Q: The target is a plasmid maintenance system killer protein from Actinomycetes.

Target sequence: MRVLFENEELQRAAEDPSYKPKRWSSDILKAYRRKIQFLRSAADERDLRALRSLNLEQLKGDRFGTSSIRLNKQYRLILKFLTEEDGRVVVVIELVDYH

Starting nanobody, numbered sequentially along the chain: QVQLVESGGGSVQAGGSLRLSCAASGSTSGIRTMAWFRQAPGKGREGVAVIGDGSTYNDAVKGRFTISQDNAKNTLYLQMNSLKPEDTAMYYCAAEALIEARRGSGILTFKIYWGQGTQVTVSS

Predicted starting complex, target first:
């Protein structure tokens, strides 16, 4: 899928090898970049759903209409899926503490 | 800017039906997703139904409520059938709009707009 970002910090964390967000550990950044590469290689959310370790979930409550995937034991990525003229797109919204 | 105005709330006996409407105005071309939320007294706000690429429902209303929209009128609907006392709540319309698209640089920014709400009261 084509991967887009809610903001420039999320994009730089994925795409600038010299950039580390101030509040992120090196382990979080490494896990984040691995998941971004996986999102880029997936055709759509069905490929994500086939990997149980990602634990793709639709969210409820105030995040109704979004999805998430597991980053590690403590963190998840909040995602939106869109259909554009050129195919399925995923937008990375936020890294959240899910404990 | 997006403005949302709900209507169609009211009082009804259990087993009855209501149809809620939400009129969207302003910069509506950026709206990607619309939803109904509800909040009962003393409880948190919860999602009821979402319409975007498809429709998703809260399990508590599935099979009883139907979300739909009329893009020509920029109007969202919620058809509520087989109403129960536990459906009593303030019902809010929500719209998620794309407010910034820098697709060449890979950035999409969204904002959620809320209506004022319309009261639904279901008596036994």
């Amino acid at each position: 899928m084509r991967v887009l970002f809610e903001n420039e910090e999320l994009q730089r964390a994925a795409e600038d090898p010299s950039y580390k967000p101030k509040r992120w550990s090196s382990d979080i950044l490494k896990a984040y970049r691995r998941k971004i590469q996986f999102l880029r290689s997936a055709a759509d959310e069905r490929d994500l759903r086939a990997l149980r370790s990602l634990n793709l979930e639709q969210l409820k409550g105030d995040r109704f209409g979004t999805s998430s995937i597991r980053l590690n034991k403590q963190y998840r990525l909040i995602l939106k899926f869109l259909t554009e003229e050129d195919g399925r797109v995923v937008v990375v919204i936020e890294l959240v503490d899910y404990h | 800017q997006v403005q949302l105005v709900e209507s169609g709330g009211g009082s009804v006996q259990a087993g009855g039906s209501l149809r809620l409407s939400c009129a969207a105005s302003g910069s509506t071309s950026g709206i990607r997703t619309m939803a109904w939320f509800r909040q009962a007294p003393g409880k948190g706000r919860e999602g009821v139904a979402v319409i975007g690429d498809g429709s998703t429902y809260n399990d508590a209303v599935k099979g009883r409520f139907t979300i739909s929209q009329d893009n020509a009128k920029n109007t969202l609907y919620l058809q509520m059938n087989s109403l129960k006392p536990e459906d009593t709540a303030m019902y809010y319309c929500a719209a998620e709009a794309l407010i910034e698209a820098r697709r060449g640089s890979g950035i999409l920014t969204f904002k959620i707009y809320w209506g004022q709400g319309t009261q639904v009261t279901v008596s036994s």

A: All structures and mutation effects here are inferred from computer predictions rather than measured.

Q: What do S105G and I107L do in the nanobody's CDR3?

A: They are predicted to weaken binding. Ser105 originally makes a backbone hydrogen bond to target Gln11, while Ile107 nestles against target Phe5, Asn7, Glu8 and Gln11. The mutant has no reliable docked arrangement, so its contacts cannot be compared.

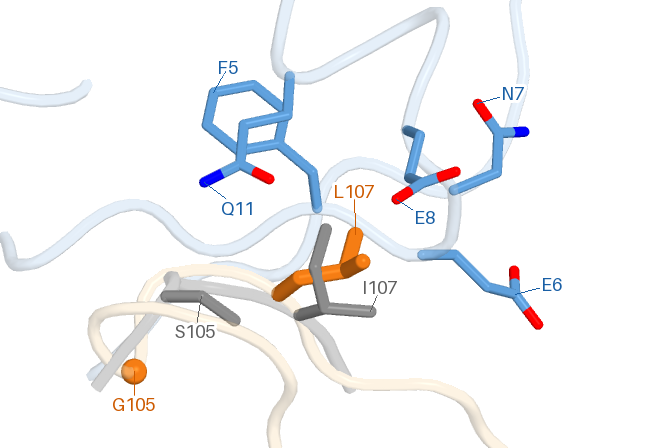
S105G and I107L near target Phe5, Glu8 and Gln11, with old side chains gray, new ones orange and target residues blue. These views use one predicted model apiece and draw its polar contacts as dashes; the text goes by what most predictions agree on, which may be fewer bonds.

Q: How about R103K and L108M, also in CDR3?

A: Computed binding goes up, making this the baseline. Lys103 keeps the salt bridge to target Glu84 without arginine's proximity to the like-charged target Arg2. Flexible Met108 retains leucine's contacts with target Leu4 and Phe5 and also reaches Leu82 and Val91, hydrophobic strand residues. Either change could help.

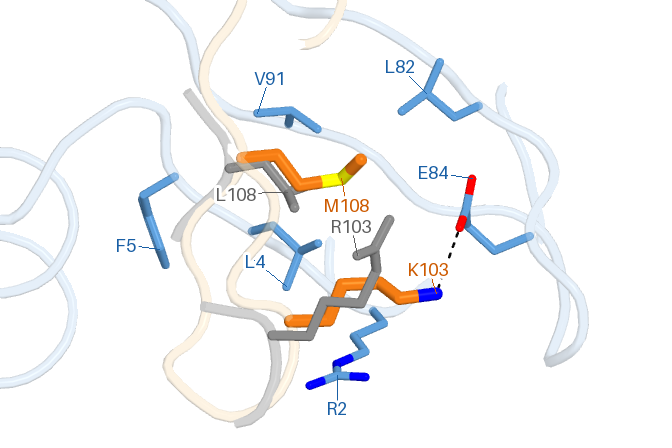
R103K and L108M with target Arg2, Leu4, Leu82, Glu84 and Val91.

Q: What about L98A with K103R in that loop?

A: This mutant outperforms in silico and becomes the baseline. Ala98 only grazes target Leu82, where leucine had no stable contact. Position 103 loses its salt bridge, and binder Thr109 its hydrogen bond to target Glu6. The contacts do not explain the gain.

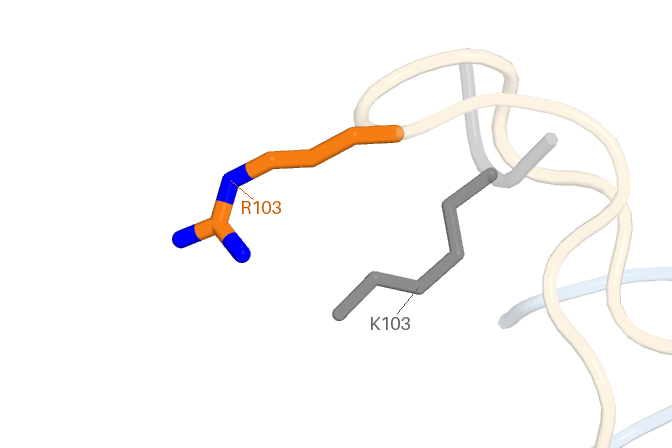
K103R, with the old binder overlaid on the new pose and no target residue close enough to draw.

Q: And G52E in CDR2 with A101Y in CDR3?

A: The pair is predicted to diminish binding, so it is dropped. Neither original residue holds the target steadily; Glu52 merely brushes target Phe81, and Tyr101 finds no partner. Binder Phe110 also loses contact with target Leu82.

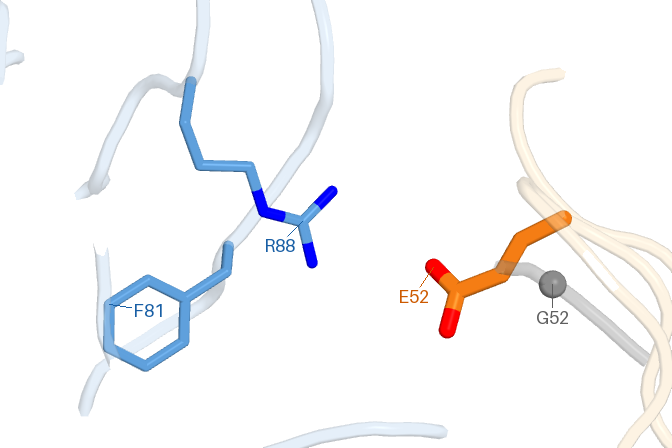
G52E near target Phe81 and Arg88.

Q: What if A101Y comes with I112R, also in CDR3?

A: Computed binding rises sharply, and both mutations enter the baseline. Tyr101 now hydrogen-bonds to target Arg2 and rests on Leu4. Arg112 trades isoleucine's packing on target Phe64 for a salt bridge and a hydrogen bond to the backbone of Asp62, suiting that acidic loop residue. Binder Thr109 regains its bond to target Glu6.

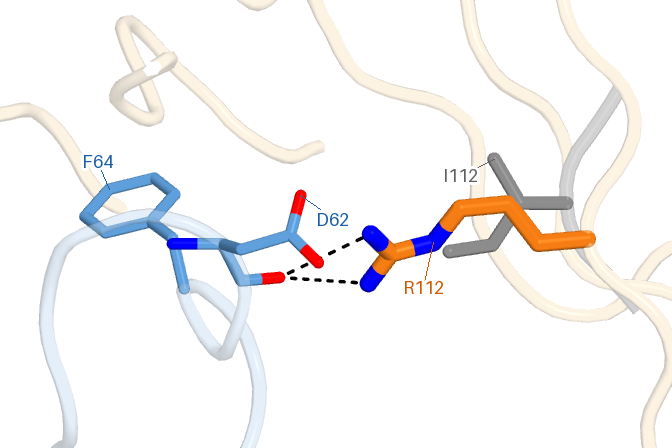
I112R beside target Asp62 and Phe64.

Q: How do R103H and G106F fare in CDR3?

A: Predicted binding is essentially unchanged, and the baseline stays. His103 gives up only a glancing contact with target Arg2. Phe106 keeps glycine's backbone hydrogen bond to target Phe5, but its ring adds no packing.

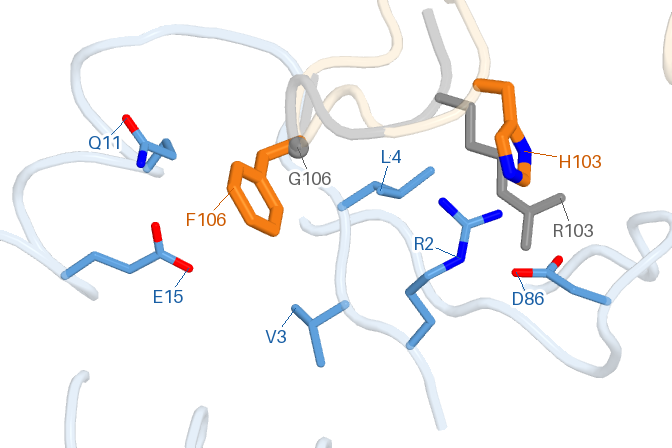
R103H and G106F near target Arg2, Val3, Leu4 and Gln11.

Q: Next, V50L in CDR2 with Y101E?

A: Computed binding holds level, so neither is adopted. Leu50 lies against target Phe64 as valine does. Glu101 loses tyrosine's contacts with target Arg2 and Leu4, suggesting those are dispensable here, unless Leu50 compensates.

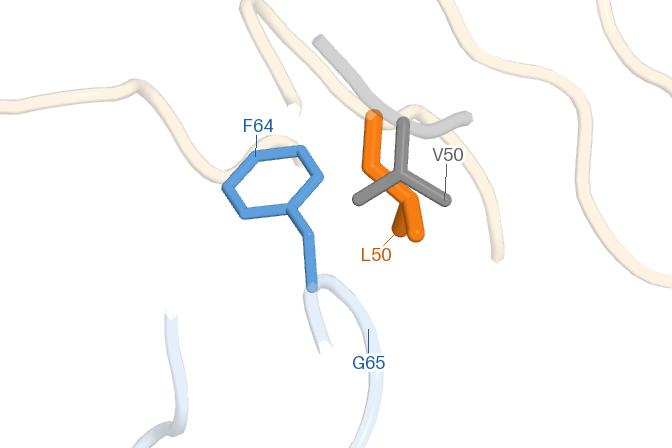
V50L beside target Phe64 and Gly65.

Q: What happens with I107L and F110Y in CDR3?

A: The mutant underperforms badly in silico and is set aside. Leu107 touches the same residues as isoleucine. Tyr110 keeps target Lys80 and Leu82 but loses Val91, Ile93 and a backbone hydrogen bond to Glu6. Its hydroxyl may suit this hydrophobic patch poorly, though Leu107 could also contribute.

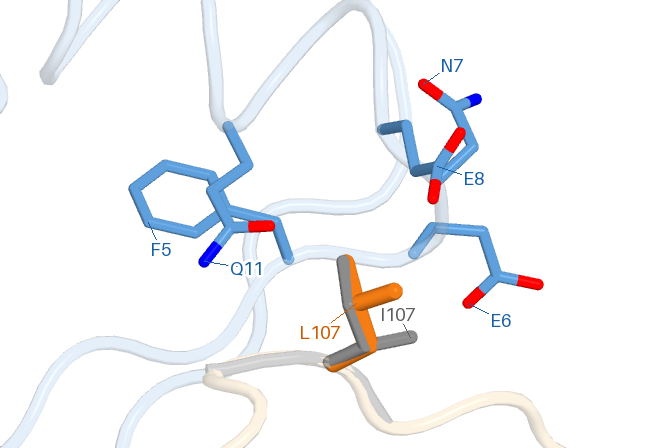
I107L among target Phe5, Asn7, Glu8 and Gln11.

Q: And G52E by itself?

A: It is predicted to strengthen binding and joins the baseline. Where glycine offered no contact, Glu52 forms a salt bridge with target Arg88, taking over from binder Asp53. Binder Thr33 also gains a hydrogen bond to target Lys80. This glutamate found no such partner in the earlier mutant, so its value seems to depend on context.

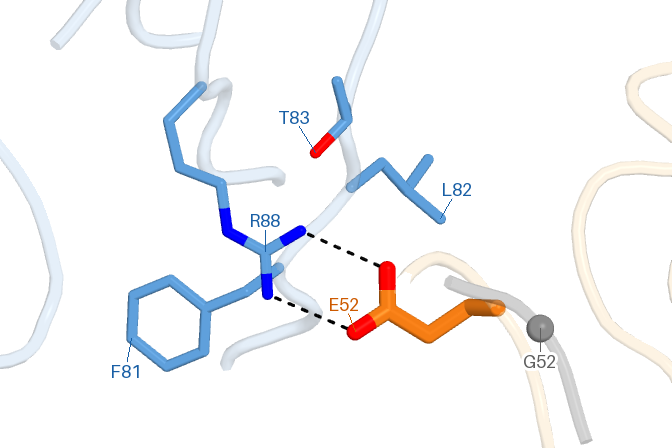
G52E with target Leu82, Thr83 and Arg88.

Q: What about R103A and M108V in CDR3?

A: Computed binding goes down, and the baseline stands. Ala103 forfeits the salt bridge that arginine now makes with target Asp86. Val108 retains target Leu4 and the Phe5 backbone bond but loses Leu82 and Val91, probably because it is shorter.

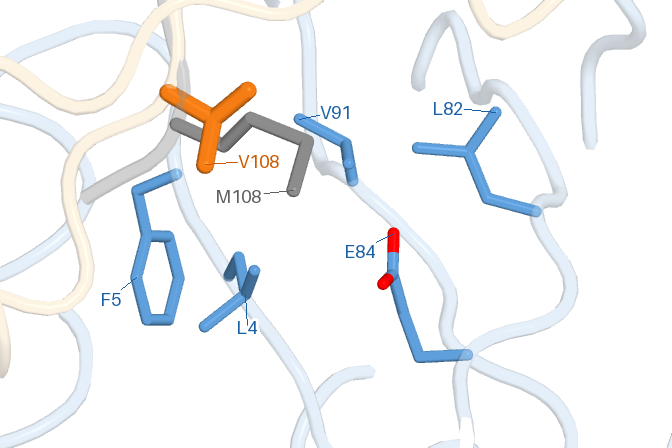
M108V near target Leu4, Phe5, Leu82 and Val91.

Q: Suppose Y57W, by CDR2, accompanies F110Y?

A: Binding is predicted to weaken greatly, so both are discarded. Trp57 settles onto target Phe64, which tyrosine only skimmed. Tyr110, however, keeps just target Leu82, losing Lys80, Val91 and Ile93. Two large setbacks now share Tyr110, making it the likely cause, although it never appears alone.

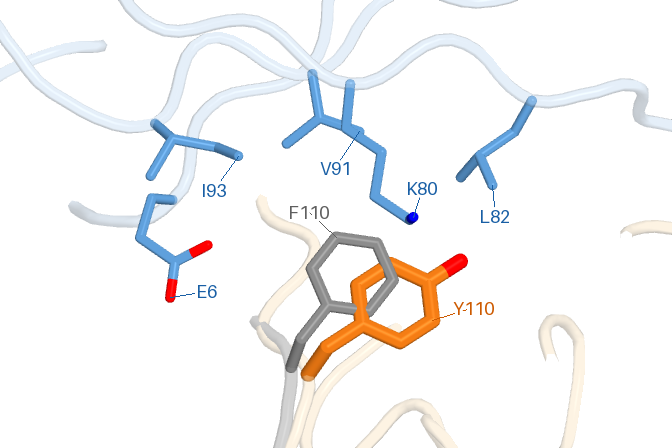
F110Y with target Lys80, Leu82, Val91 and Ile93.

Q: What do M108L and R112I do?

A: These reversions are predicted to diminish binding substantially and are not kept. Leu108 loses target Leu82. Ile112 cannot make arginine's polar bonds to target Asp62 and only grazes Phe64. The nanobody shifts, adding framework and CDR1 packing on Phe64, which apparently does not make up the loss.

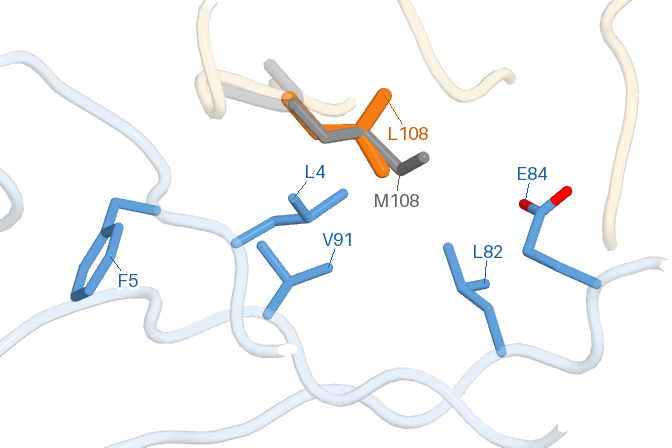
M108L near target Leu4, Leu82 and Val91.

Q: How about R103P with F110H?

A: The mutant performs on a par in silico, leaving the baseline in place. Pro103 drops both the salt bridge to target Asp86 and the like-charge encounter with Arg2. His110 loses target Leu82 and Ile93 but keeps Lys80 and Val91 and hydrogen-bonds to Glu6, perhaps an even trade.

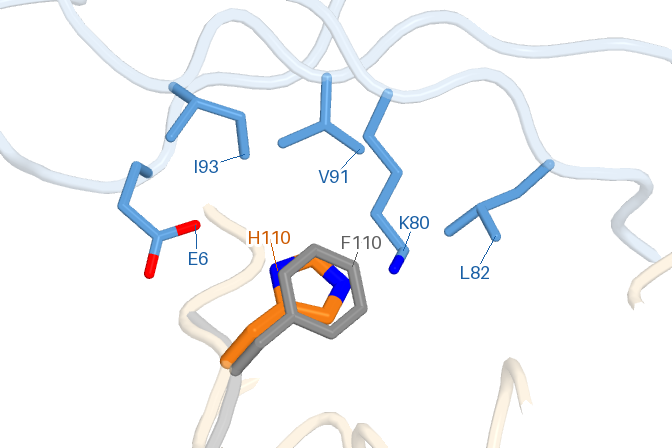
F110H with target Glu6, Lys80 and Val91.

Q: And R32H in CDR1 with T56L in CDR2?

A: Computed binding falls, so the pair is left out. His32 still touches target Leu82 but replaces the salt bridge to Glu84 with a hydrogen bond. Leu56 packs against target Phe64 more than threonine does. Losing the charge pairing plausibly outweighs that gain.

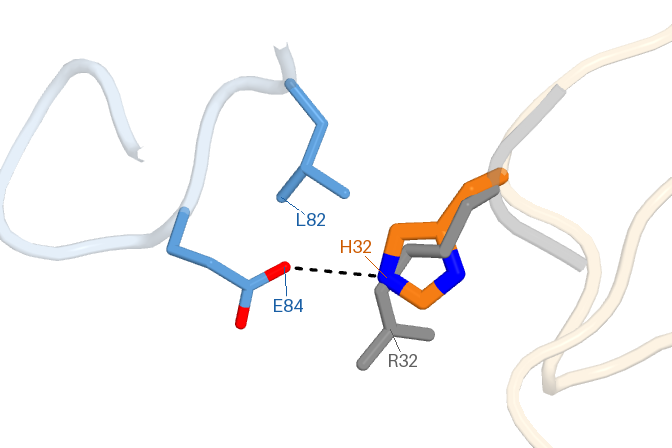
R32H beside target Leu82 and Glu84.

Q: What does F110I do alone?

A: It underperforms in silico, and Phe110 stays. Isoleucine gains a backbone hydrogen bond to target Glu6 but keeps only Val91 of phenylalanine's packing partners. Binder Met108 also loses target Leu82. Branching close to the backbone may fit poorly here.

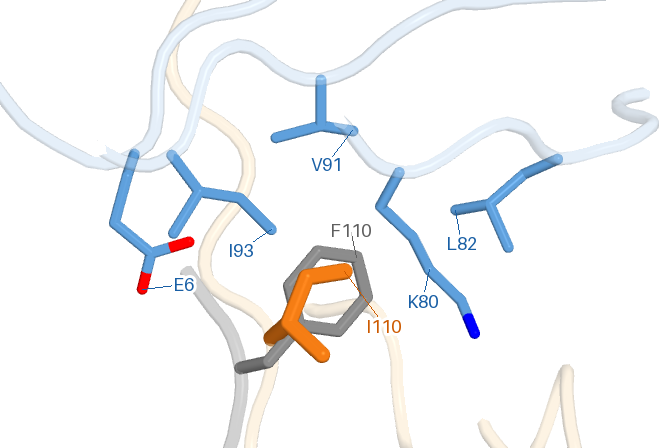
F110I near target Glu6, Leu82 and Val91.

Q: What about S105K and I107N?

A: They are predicted to weaken binding and are not carried forward. Lys105 preserves serine's backbone bond to target Gln11. Polar Asn107 only brushes target Leu4, Phe5 and Gln11, so losing isoleucine's snug packing is the likelier cause.

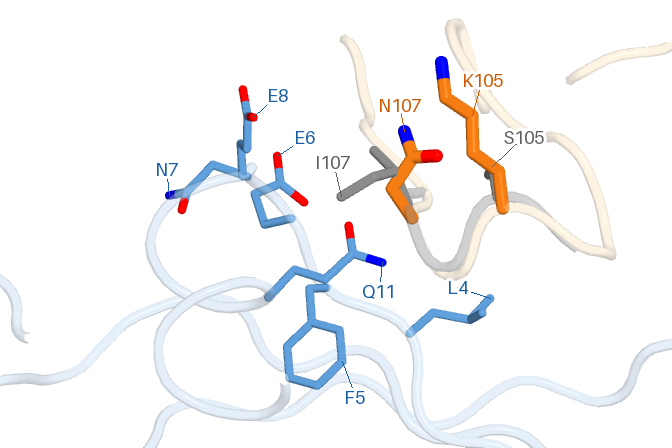
S105K and I107N near target Leu4, Phe5, Glu8 and Gln11.

Q: And S105R with F110L?

A: This pair is predicted to boost binding and becomes the baseline. Arg105 exchanges the bond to target Gln11 for a salt bridge with Glu8, on a helix. Leu110 gives up phenylalanine's packing and makes a backbone hydrogen bond to target Glu6. Since Ile110 made that bond too and fared worse, the salt bridge may matter more, but neither mutation is isolated.

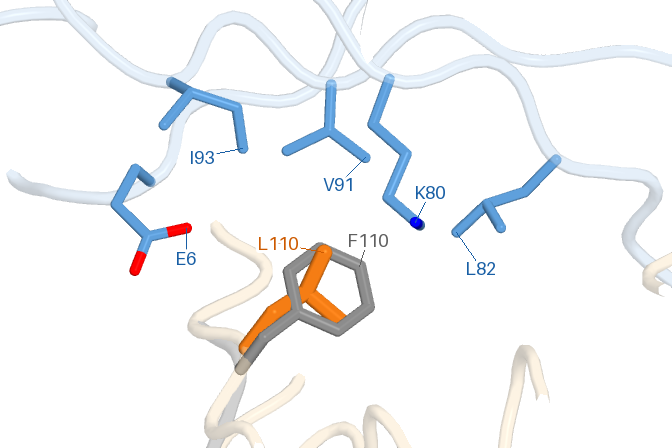
F110L with target Glu6, Lys80, Leu82 and Val91.

Q: How do E96I and Y101L fare in CDR3?

A: Computed binding drops steeply, and the baseline is retained. Ile96 abandons glutamate's salt bridge with target Lys80 and lies against Phe64 and Gly65. Leu101 loses target Arg2 and Leu4. Because the Y101E mutant tolerated losing those contacts, the missing acid at 96 is the stronger suspect.

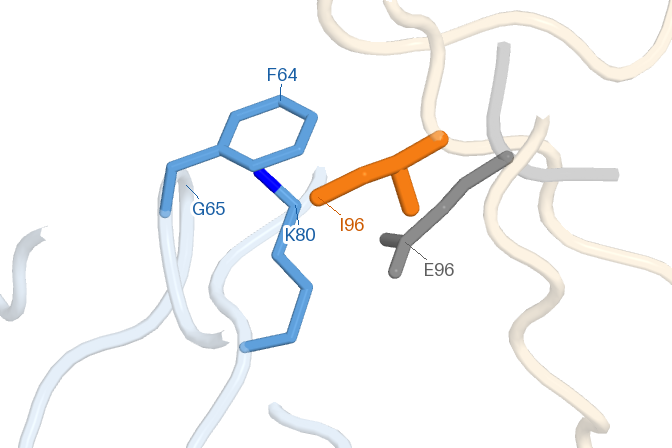
E96I near target Phe64, Gly65 and Lys80.

Q: What does T56R do in CDR2?

A: It makes little predicted difference and is not adopted. Arginine packs against target Gln58 and Phe64, which threonine only skims, but gains no charged partner.

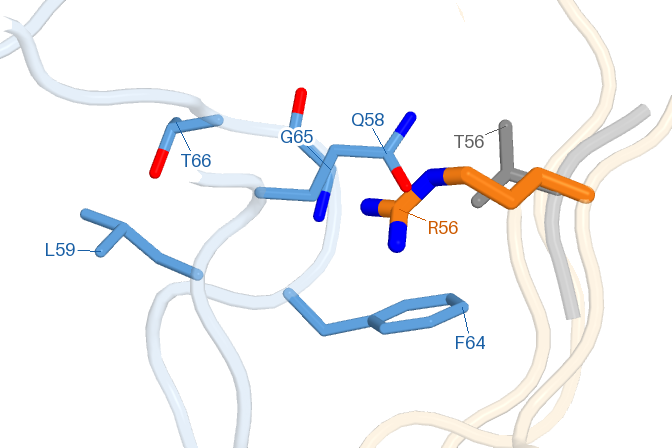
T56R beside target Gln58 and Phe64.

Q: Which design comes out best overall?

A: The one carrying G52E, L98A, A101Y, S105R, L108M, F110L and I112R. It far outperforms the starting nanobody in silico, with a confidently modelled interface.

Its sequence: QVQLVESGGGSVQAGGSLRLSCAASGSTSGIRTMAWFRQAPGKGREGVAVIEDGSTYNDAVKGRFTISQDNAKNTLYLQMNSLKPEDTAMYYCAAEAAIEYRRGRGIMTLKRYWGQGTQVTVSS

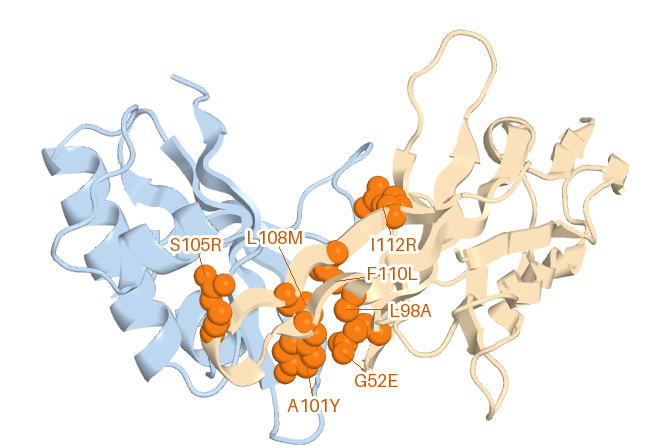
The whole final complex, with the target pale blue, the binder pale orange and side chains that differ from the start as orange spheres.

Q: What does this target want from a binder?

A: The predictions favor a CDR3 whose backbone, at binder positions 106 and 108 to 110, hydrogen-bonds along target Phe5 and Glu6. Isoleucine at 107 and a long, flexible methionine at 108 supply hydrophobic packing, while binder Phe37 and Val50 cover target Phe64.

They also favor complementary charges: binder Arg32 with target Glu84, Glu52 with Arg88, Glu96 with Lys80, Arg105 with Glu8, and Arg112 near Asp62. Binder Tyr101 contacts target Arg2 and Leu4 but may be replaceable, and positions 56, 103 and 106 appear tolerant.

At binder position 110, phenylalanine, histidine and leucine appear acceptable, whereas isoleucine and especially tyrosine are disfavored. The predictions also argue against replacing Ile107, shortening Met108, or removing the charges at 32, 96 and 112, although those lessons come from paired mutations. Extra packing on target Phe64 brings no evident benefit.